How does a nanobody grip a surface where charges crowd around aromatic rings? This site, on a DUF7673 family protein from Pseudomonas, mixes carboxylates and arginines with tyrosine, tryptophan and histidine, across both helices and loops. Burying a charge costs water, so a binder has to balance packing against polar pairing.

Target: MKYSLCHALAEVFDYQQRRPAAVAAGKAALERLYPVALGHSGQSEVIGNFLLGLYDGDRHRFNLTQLRRLDLALFDDCMLVLAMDYLPEVEIHERIPGNDSIWRQLHEQWDNKAVTS

Starting nanobody: QVQLQESGGGLEQAGDSLRLSCAASGLTSDLKVSGWFRQAPGKEREFVAYIKLDTGYAYYTNSVKGRFTISRDNAKNTVYLQMNSLKPEDTAVYYCARSTSSSGRLFDSDYDYWGQGTQVTVSS

Predicted starting complex, target first:
Amino acid sequence: MKYSLCHALAEVFDYQQRRPAAVAAGKAALERLYPVALGHSGQSEVIGNFLLGLYDGDRHRFNLTQLRRLDLALFDDCMLVLAMDYLPEVEIHERIPGNDSIWRQLHEQWDNKAVTS
Amino acid sequence: QVQLQESGGGLEQAGDSLRLSCAASGLTSDLKVSGWFRQAPGKEREFVAYIKLDTGYAYYTNSVKGRFTISRDNAKNTVYLQMNSLKPEDTAVYYCARSTSSSGRLFDSDYDYWGQGTQVTVSS
Repeated sequence: MKYSLCHALAEVFDYQQRRPAAVAAGKAALERLYPVALGHSGQSEVIGNFLLGLYDGDRHRFNLTQLRRLDLALFDDCMLVLAMDYLPEVEIHERIPGNDSIWRQLHEQWDNKAVTS
Repeated sequence: QVQLQESGGGLEQAGDSLRLSCAASGLTSDLKVSGWFRQAPGKEREFVAYIKLDTGYAYYTNSVKGRFTISRDNAKNTVYLQMNSLKPEDTAVYYCARSTSSSGRLFDSDYDYWGQGTQVTVSS
């Protein structure tokens, strides 16, 4: 059997060693993303809905094809956030200092409630 | 259907302690998260703390960290908020809430069931 327990343990060990850097990069990316999400552009809308989807994927469904609307740097930052959130040692809303007021603003601005008149 | 009943509110002096209770009754098996919110006079209701009922993981708003402790007793379907080192700015009506979702925890809209509230008043 060529794929062995030694190979499986090496893969886990390699990931565990890379994990702290992935978390640091994801936190830095999140720090860049949330101010953009609080803006009023089309890219702000995409990032706002992306972050709310990570906050509550059951109640805030995110359309993945909206990522195509992002500048490359913002897209790359979203990928770093996803890599961090793969193993969520804490929830996404706990990773930003001053946390609940920022997420309240995101929720108020981008919660997709249908309003009809 | 689930019903929530808060108890333990009252008048306290700054620096004192108070424990709030929130008992759940009815169809409670689907509940995943319990939270506490508060509303001071003339202000919007604000998040205080939540606890994941399965793991006991607790999360707190910054203004209460280190002073308040949320805990649960699943056998009694009851959640507690221990409030130590009370301050006048803690004066509010405190509401307990429960959610059937393990996601979302910070907002009123994340919670499916609400209690009627219990008054906490802290004088200097």

Every structure and binding outcome here is computed, not measured. Numbering runs sequentially along each chain rather than by an antibody scheme. Substitutions are always in the binder, and each step is compared with the running best, initially the starting nanobody.

## Step 1: Two arginines in CDR3

Q: T100 grazes target R59, while L106 packs against target Y55 and H93 and hydrogen-bonds to Y55 through its backbone. What do T100R and L106R do together?

A: They give a poorer predicted binder, with no reliable pose. Charge may be unwelcome among those rings or near target R59, but the effects cannot be separated.

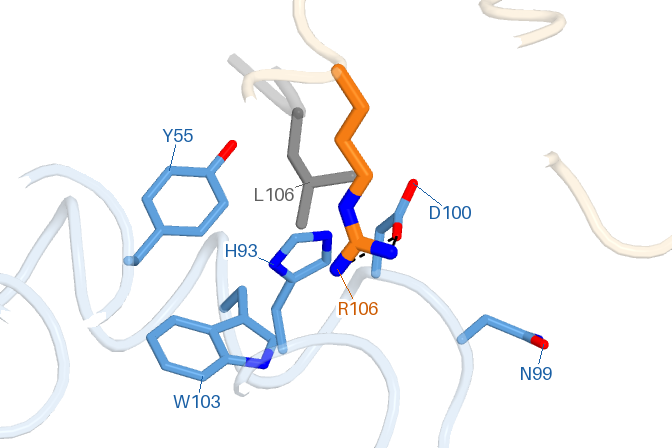
L106R near target Y55, H93 and W103, with the old side chain gray, the new one orange and target residues blue. Each close-up shows one of several predicted models, with close polar atoms joined by dashes; only those that persist from model to model count as bonds in the text.

## Step 2: Position 57

Q: In CDR2, Y57 lies against target E94 and hydrogen-bonds to it. How does Y57R fare?

A: It is a better predicted binder and becomes the running best. R57 forms a salt bridge with target E94, hydrogen-bonds to the E89 backbone and packs against V90, though binder Y59 loses touch with target H93. A long, positive side chain probably suits this acidic stretch.

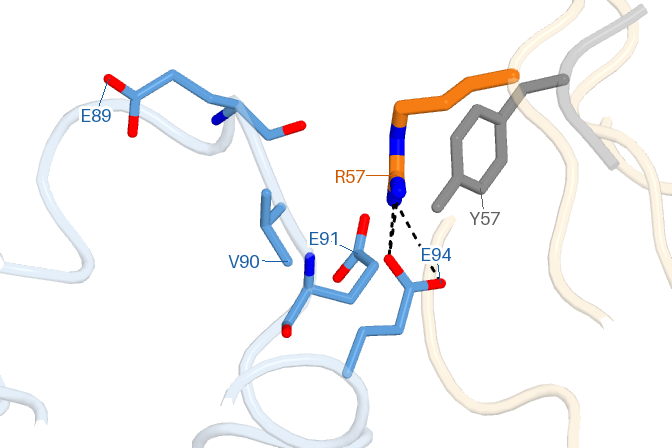
Y57R beside target E89, V90, E91 and E94.

## Step 3: Position 101

Q: S101 in CDR3 only brushes target D56, D58 and R59. What about S101Y?

A: It is an equally good predicted binder, more or less, and is not kept. The ring packs against target D58 and R59, but binder S109 loses its backbone hydrogen bond to R59. Gain and loss may cancel.

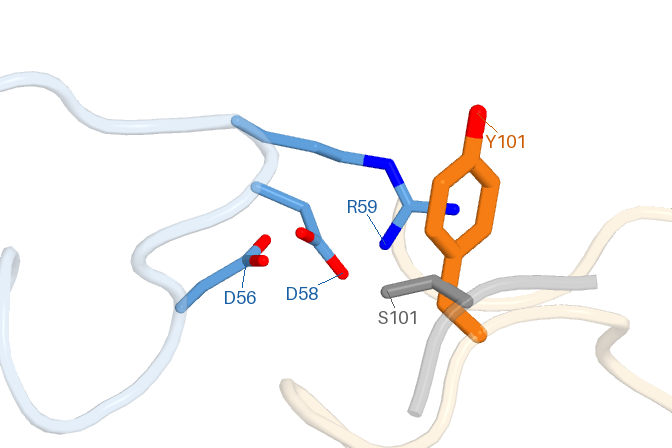
S101Y beside target D56, D58 and R59.

## Step 4: Position 104

Q: G104 in CDR3 makes a backbone-to-backbone hydrogen bond with target Y55. What happens with G104R?

A: The result is a far poorer predicted binder that finds no dependable pose. The loop may need glycine's small size or unusual backbone angles to approach so closely.

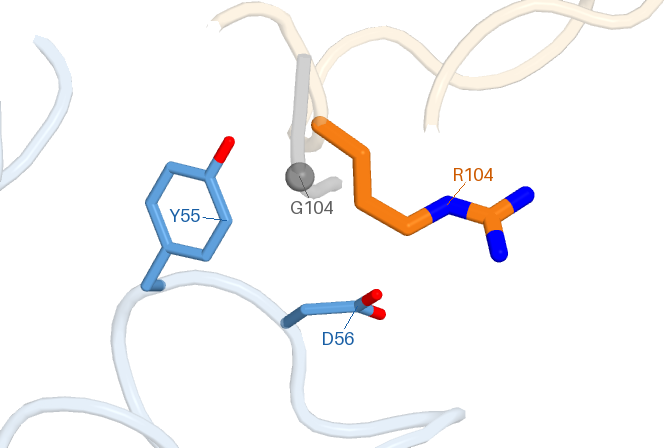
G104R near target Y55 and D56.

## Step 5: Valine and proline

Q: S103 packs against and hydrogen-bonds to target D56, next to G104's bond with target Y55. How do S103V and G104P fare together?

A: This is a poorer predicted binder. V103 makes only glancing contacts, and P104 rests on target E91 without the Y55 bond. Binder R105 gains a salt bridge to target D56 but loses its backbone bond to Y55, and binder K52 loses its salt bridge to target E91. Proline's missing amide hydrogen could contribute, though valine may share the blame.

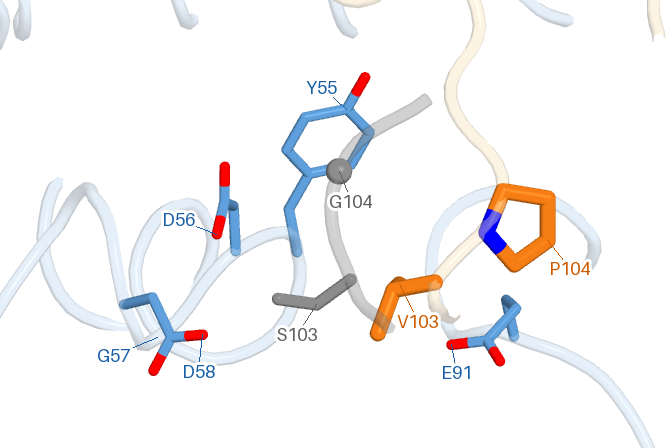
S103V and G104P near target Y55, D56 and E91.

## Step 6: Asparagine and methionine

Q: Y59 in CDR2 leans on target E94, and L106 now nestles against target Y55, H93 and W103. What follows from Y59N with L106M?

A: A poorer predicted binder, with an uncertain pose. Asparagine offers less surface than tyrosine and methionine is floppier than leucine, so either could loosen the packing.

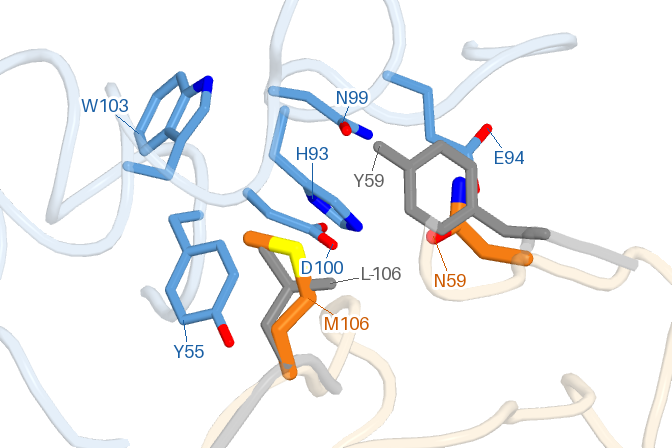
L106M and Y59N near target Y55, H93, E94 and W103.

## Step 7: Position 106

Q: How does L106E, alone, sit among the target's Y55, H93 and W103 rings that surround the leucine?

A: It makes a far poorer predicted binder, and no convincing complex emerges. Burying a carboxylate there is probably costly. The arginine and methionine variants also fit a preference for leucine's compact, nonpolar shape, although each included another substitution.

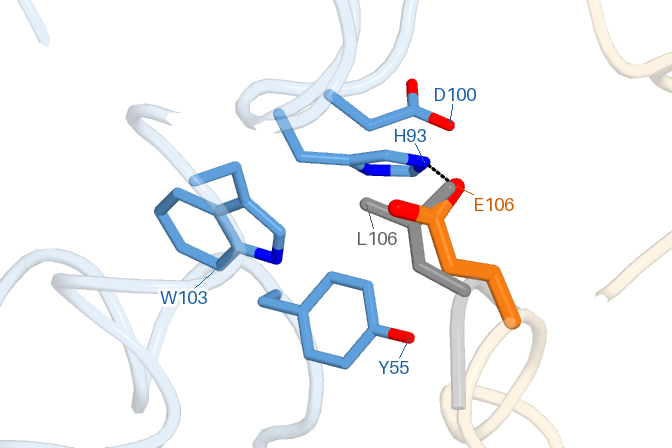
L106E near target Y55, H93, D100 and W103.

## Step 8: Position 59

Q: Binder Y59 packs against the acidic target E94. What does Y59R do?

A: The variant is a much poorer predicted binder, with no trustworthy pose. A nearby acid does not guarantee a useful salt bridge. Taken with the asparagine variant, this suggests that tyrosine's flat ring matters.

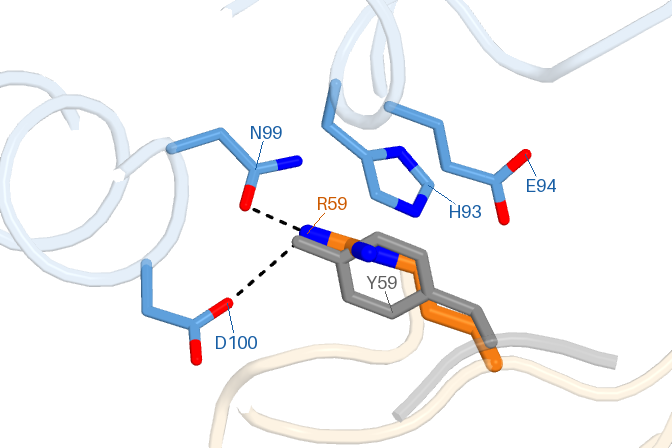
Y59R near target H93, E94 and D100.

## Step 9: Arginine and phenylalanine

Q: S103 bonds to target D56, and G104 to the backbone of target Y55. How do S103R and G104F compare?

A: Together they yield a far poorer predicted binder without a settled pose. Neither is isolated, but every variant replacing G104 has lost ground, consistent with a turn that needs glycine.

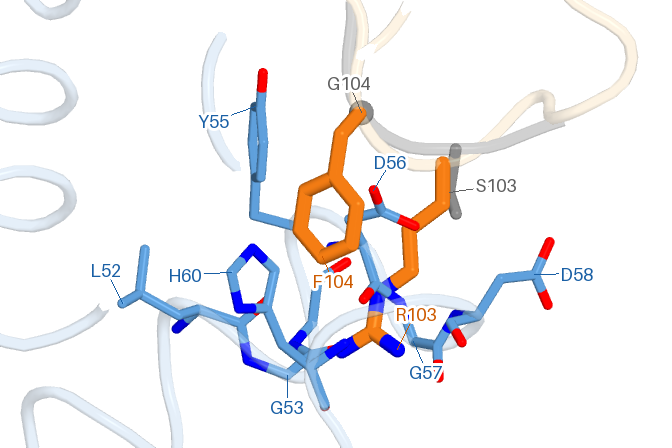
S103R and G104F laid onto the earlier design's pose, near target Y55, D56, G57 and D58.

## Step 10: Two positions in CDR2

Q: Y50 hydrogen-bonds to target H93 and E94, while R57 engages target E89, V90 and E94. What comes of Y50F with R57L?

A: A much poorer predicted binder, whose placement is unresolved. Both substitutions remove polar groups, plausibly leaving target E94 short of partners, though their separate costs are unknown.

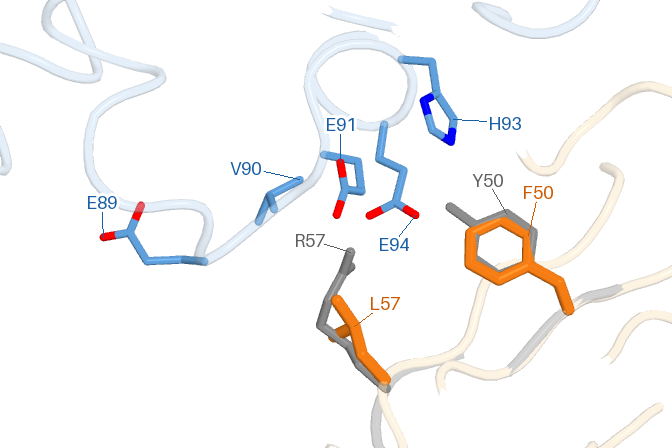
R57L and Y50F laid onto the earlier design's pose, near target E89, V90, H93 and E94.

## Step 11: Position 110

Q: D110 in CDR3 hydrogen-bonds to target Y55 and holds target R59 by a salt bridge and a backbone bond, but sits near the like-charged target D56. How does D110Y fare?

A: It is a far poorer predicted binder, lacking a credible pose. Aspartate's small size and polar bonds seem to outweigh any repulsion.

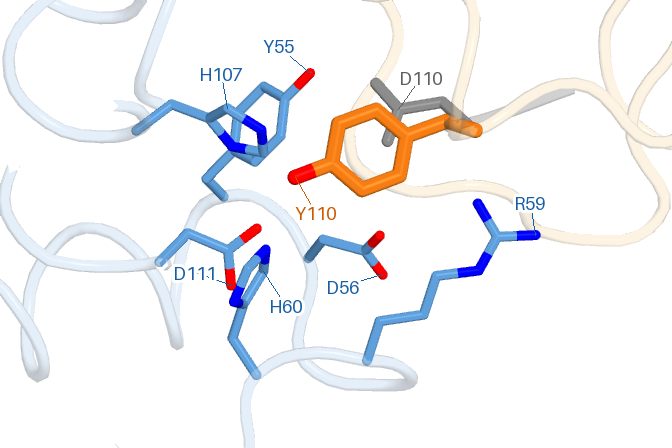
D110Y laid onto the earlier design's pose, near target Y55, D56 and R59.

## Step 12: Position 107

Q: F107 in CDR3 packs against target Y55, W103, R104 and H107. What is the effect of F107K?

A: The lysine variant is a poorer predicted binder and cannot be placed reliably. It probably fits the rings less well, and it brings positive charge toward target R104.

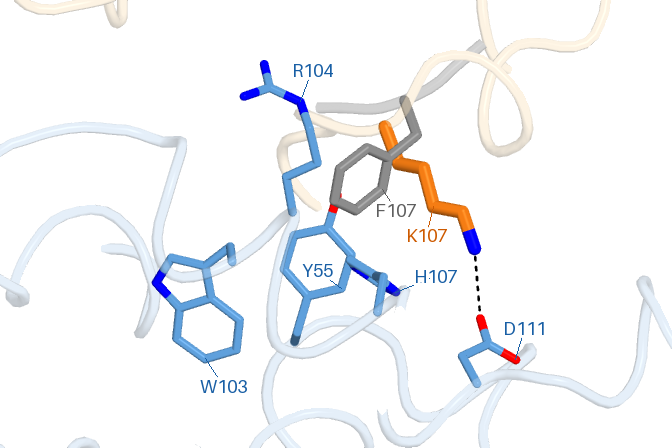
F107K near target Y55, W103, R104 and H107.

## Step 13: Alanine at 107

Q: And what does F107A do against those same target side chains?

A: It gives a far poorer predicted binder, again without a clear pose. Alanine adds no charge, so lost packing is the likely cause. Lysine's longer chain may retain a little of it.

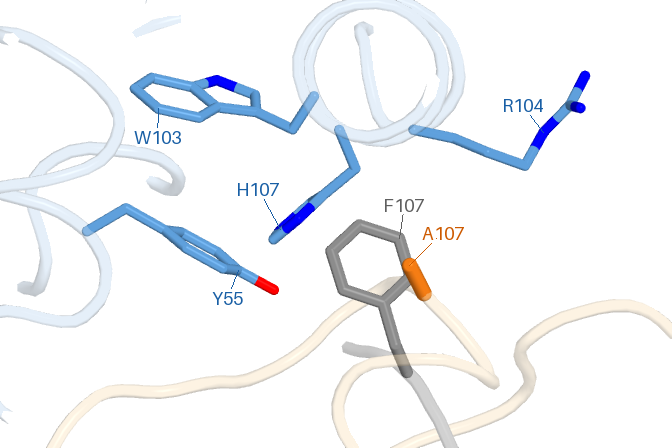
F107A near target Y55, W103, R104 and H107.

## Step 14: Position 105

Q: R105 in CDR3 has a salt bridge to target E91 and a backbone hydrogen bond to target Y55. What happens with R105G?

A: This is a better predicted binder, and it joins Y57R in the running best. G105 keeps the Y55 bond and gives up the salt bridge, while binder N62 gains a hydrogen bond to the backbone of target G98. These contacts don't clearly explain the gain; perhaps glycine relaxes the loop.

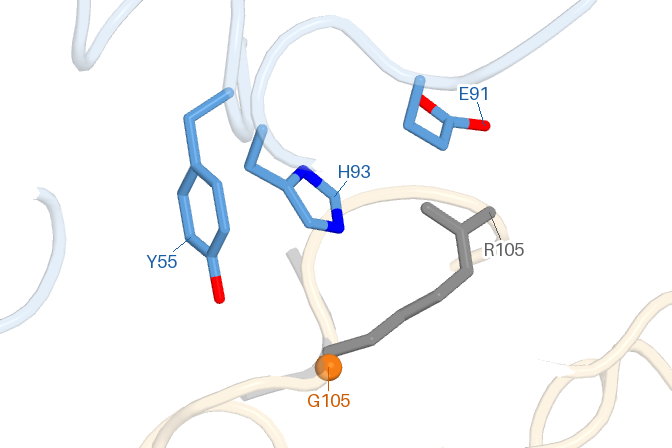
R105G near target Y55, E91 and H93.

## Step 15: Glycine and lysine

Q: S103 rests against target D56, and S109 skims target R59 and H107. How do S103G and S109K fare together?

A: They make a better predicted binder, and both are kept. G103 hardly contacts the target, while K109 packs against target H107 and forms a salt bridge with D111. Binder S99 and S101 gain hydrogen bonds to target R59 and D56 respectively, while binder Y59 and N62 lose theirs to target D100 and G98. The new charge pair, a more flexible turn or both could be responsible.

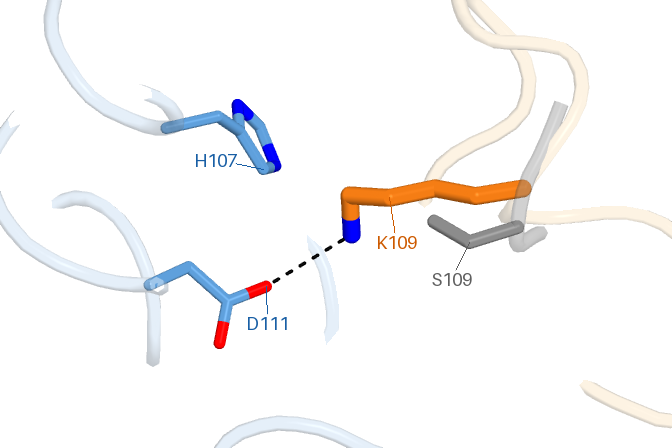
S109K beside target H107 and D111.

## What this target wants

The best design carries Y57R, S103G, R105G and S109K. It is a far better predicted binder than the start, with a confidently modelled interface.

Final nanobody: QVQLQESGGGLEQAGDSLRLSCAASGLTSDLKVSGWFRQAPGKEREFVAYIKLDTGRAYYTNSVKGRFTISRDNAKNTVYLQMNSLKPEDTAVYYCARSTSSGGGLFDKDYDYWGQGTQVTVSS

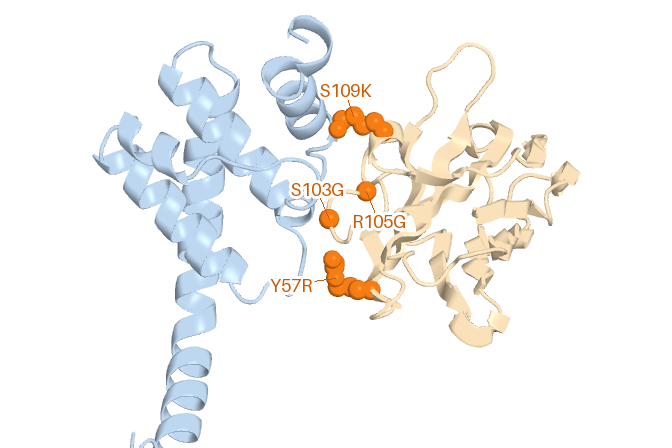
The whole final complex, with the target pale blue, the binder pale orange and side chains that differ from the start as orange spheres.

The predictions favor a nonpolar core: binder L106 and F107 set against target Y55, H93, W103 and H107. Beside it they favor a glycine-rich turn, with binder G104 and G105 presenting their backbones to target Y55.

Around that core, they favor well-placed polar groups. Binder R57 and K52 meet the acidic stretch containing target E91 and E94, supported by tyrosines at binder 50 and 59. Binder K109 reaches target D111, D110 bonds to target Y55, and D112 pairs with target R59. The roles of K52 and D112 are untested, and Y50, G103 and K109 are assessed only in paired substitutions.

The predictions argue against charge at binder 106 or 107, shrinking F107, replacing G104, bulk at 110 and stripping CDR2 of its polar groups. Nor do they reward arginine merely for being near an acid: it helps at binder 57, hurts at 59 and is outdone by glycine at 105.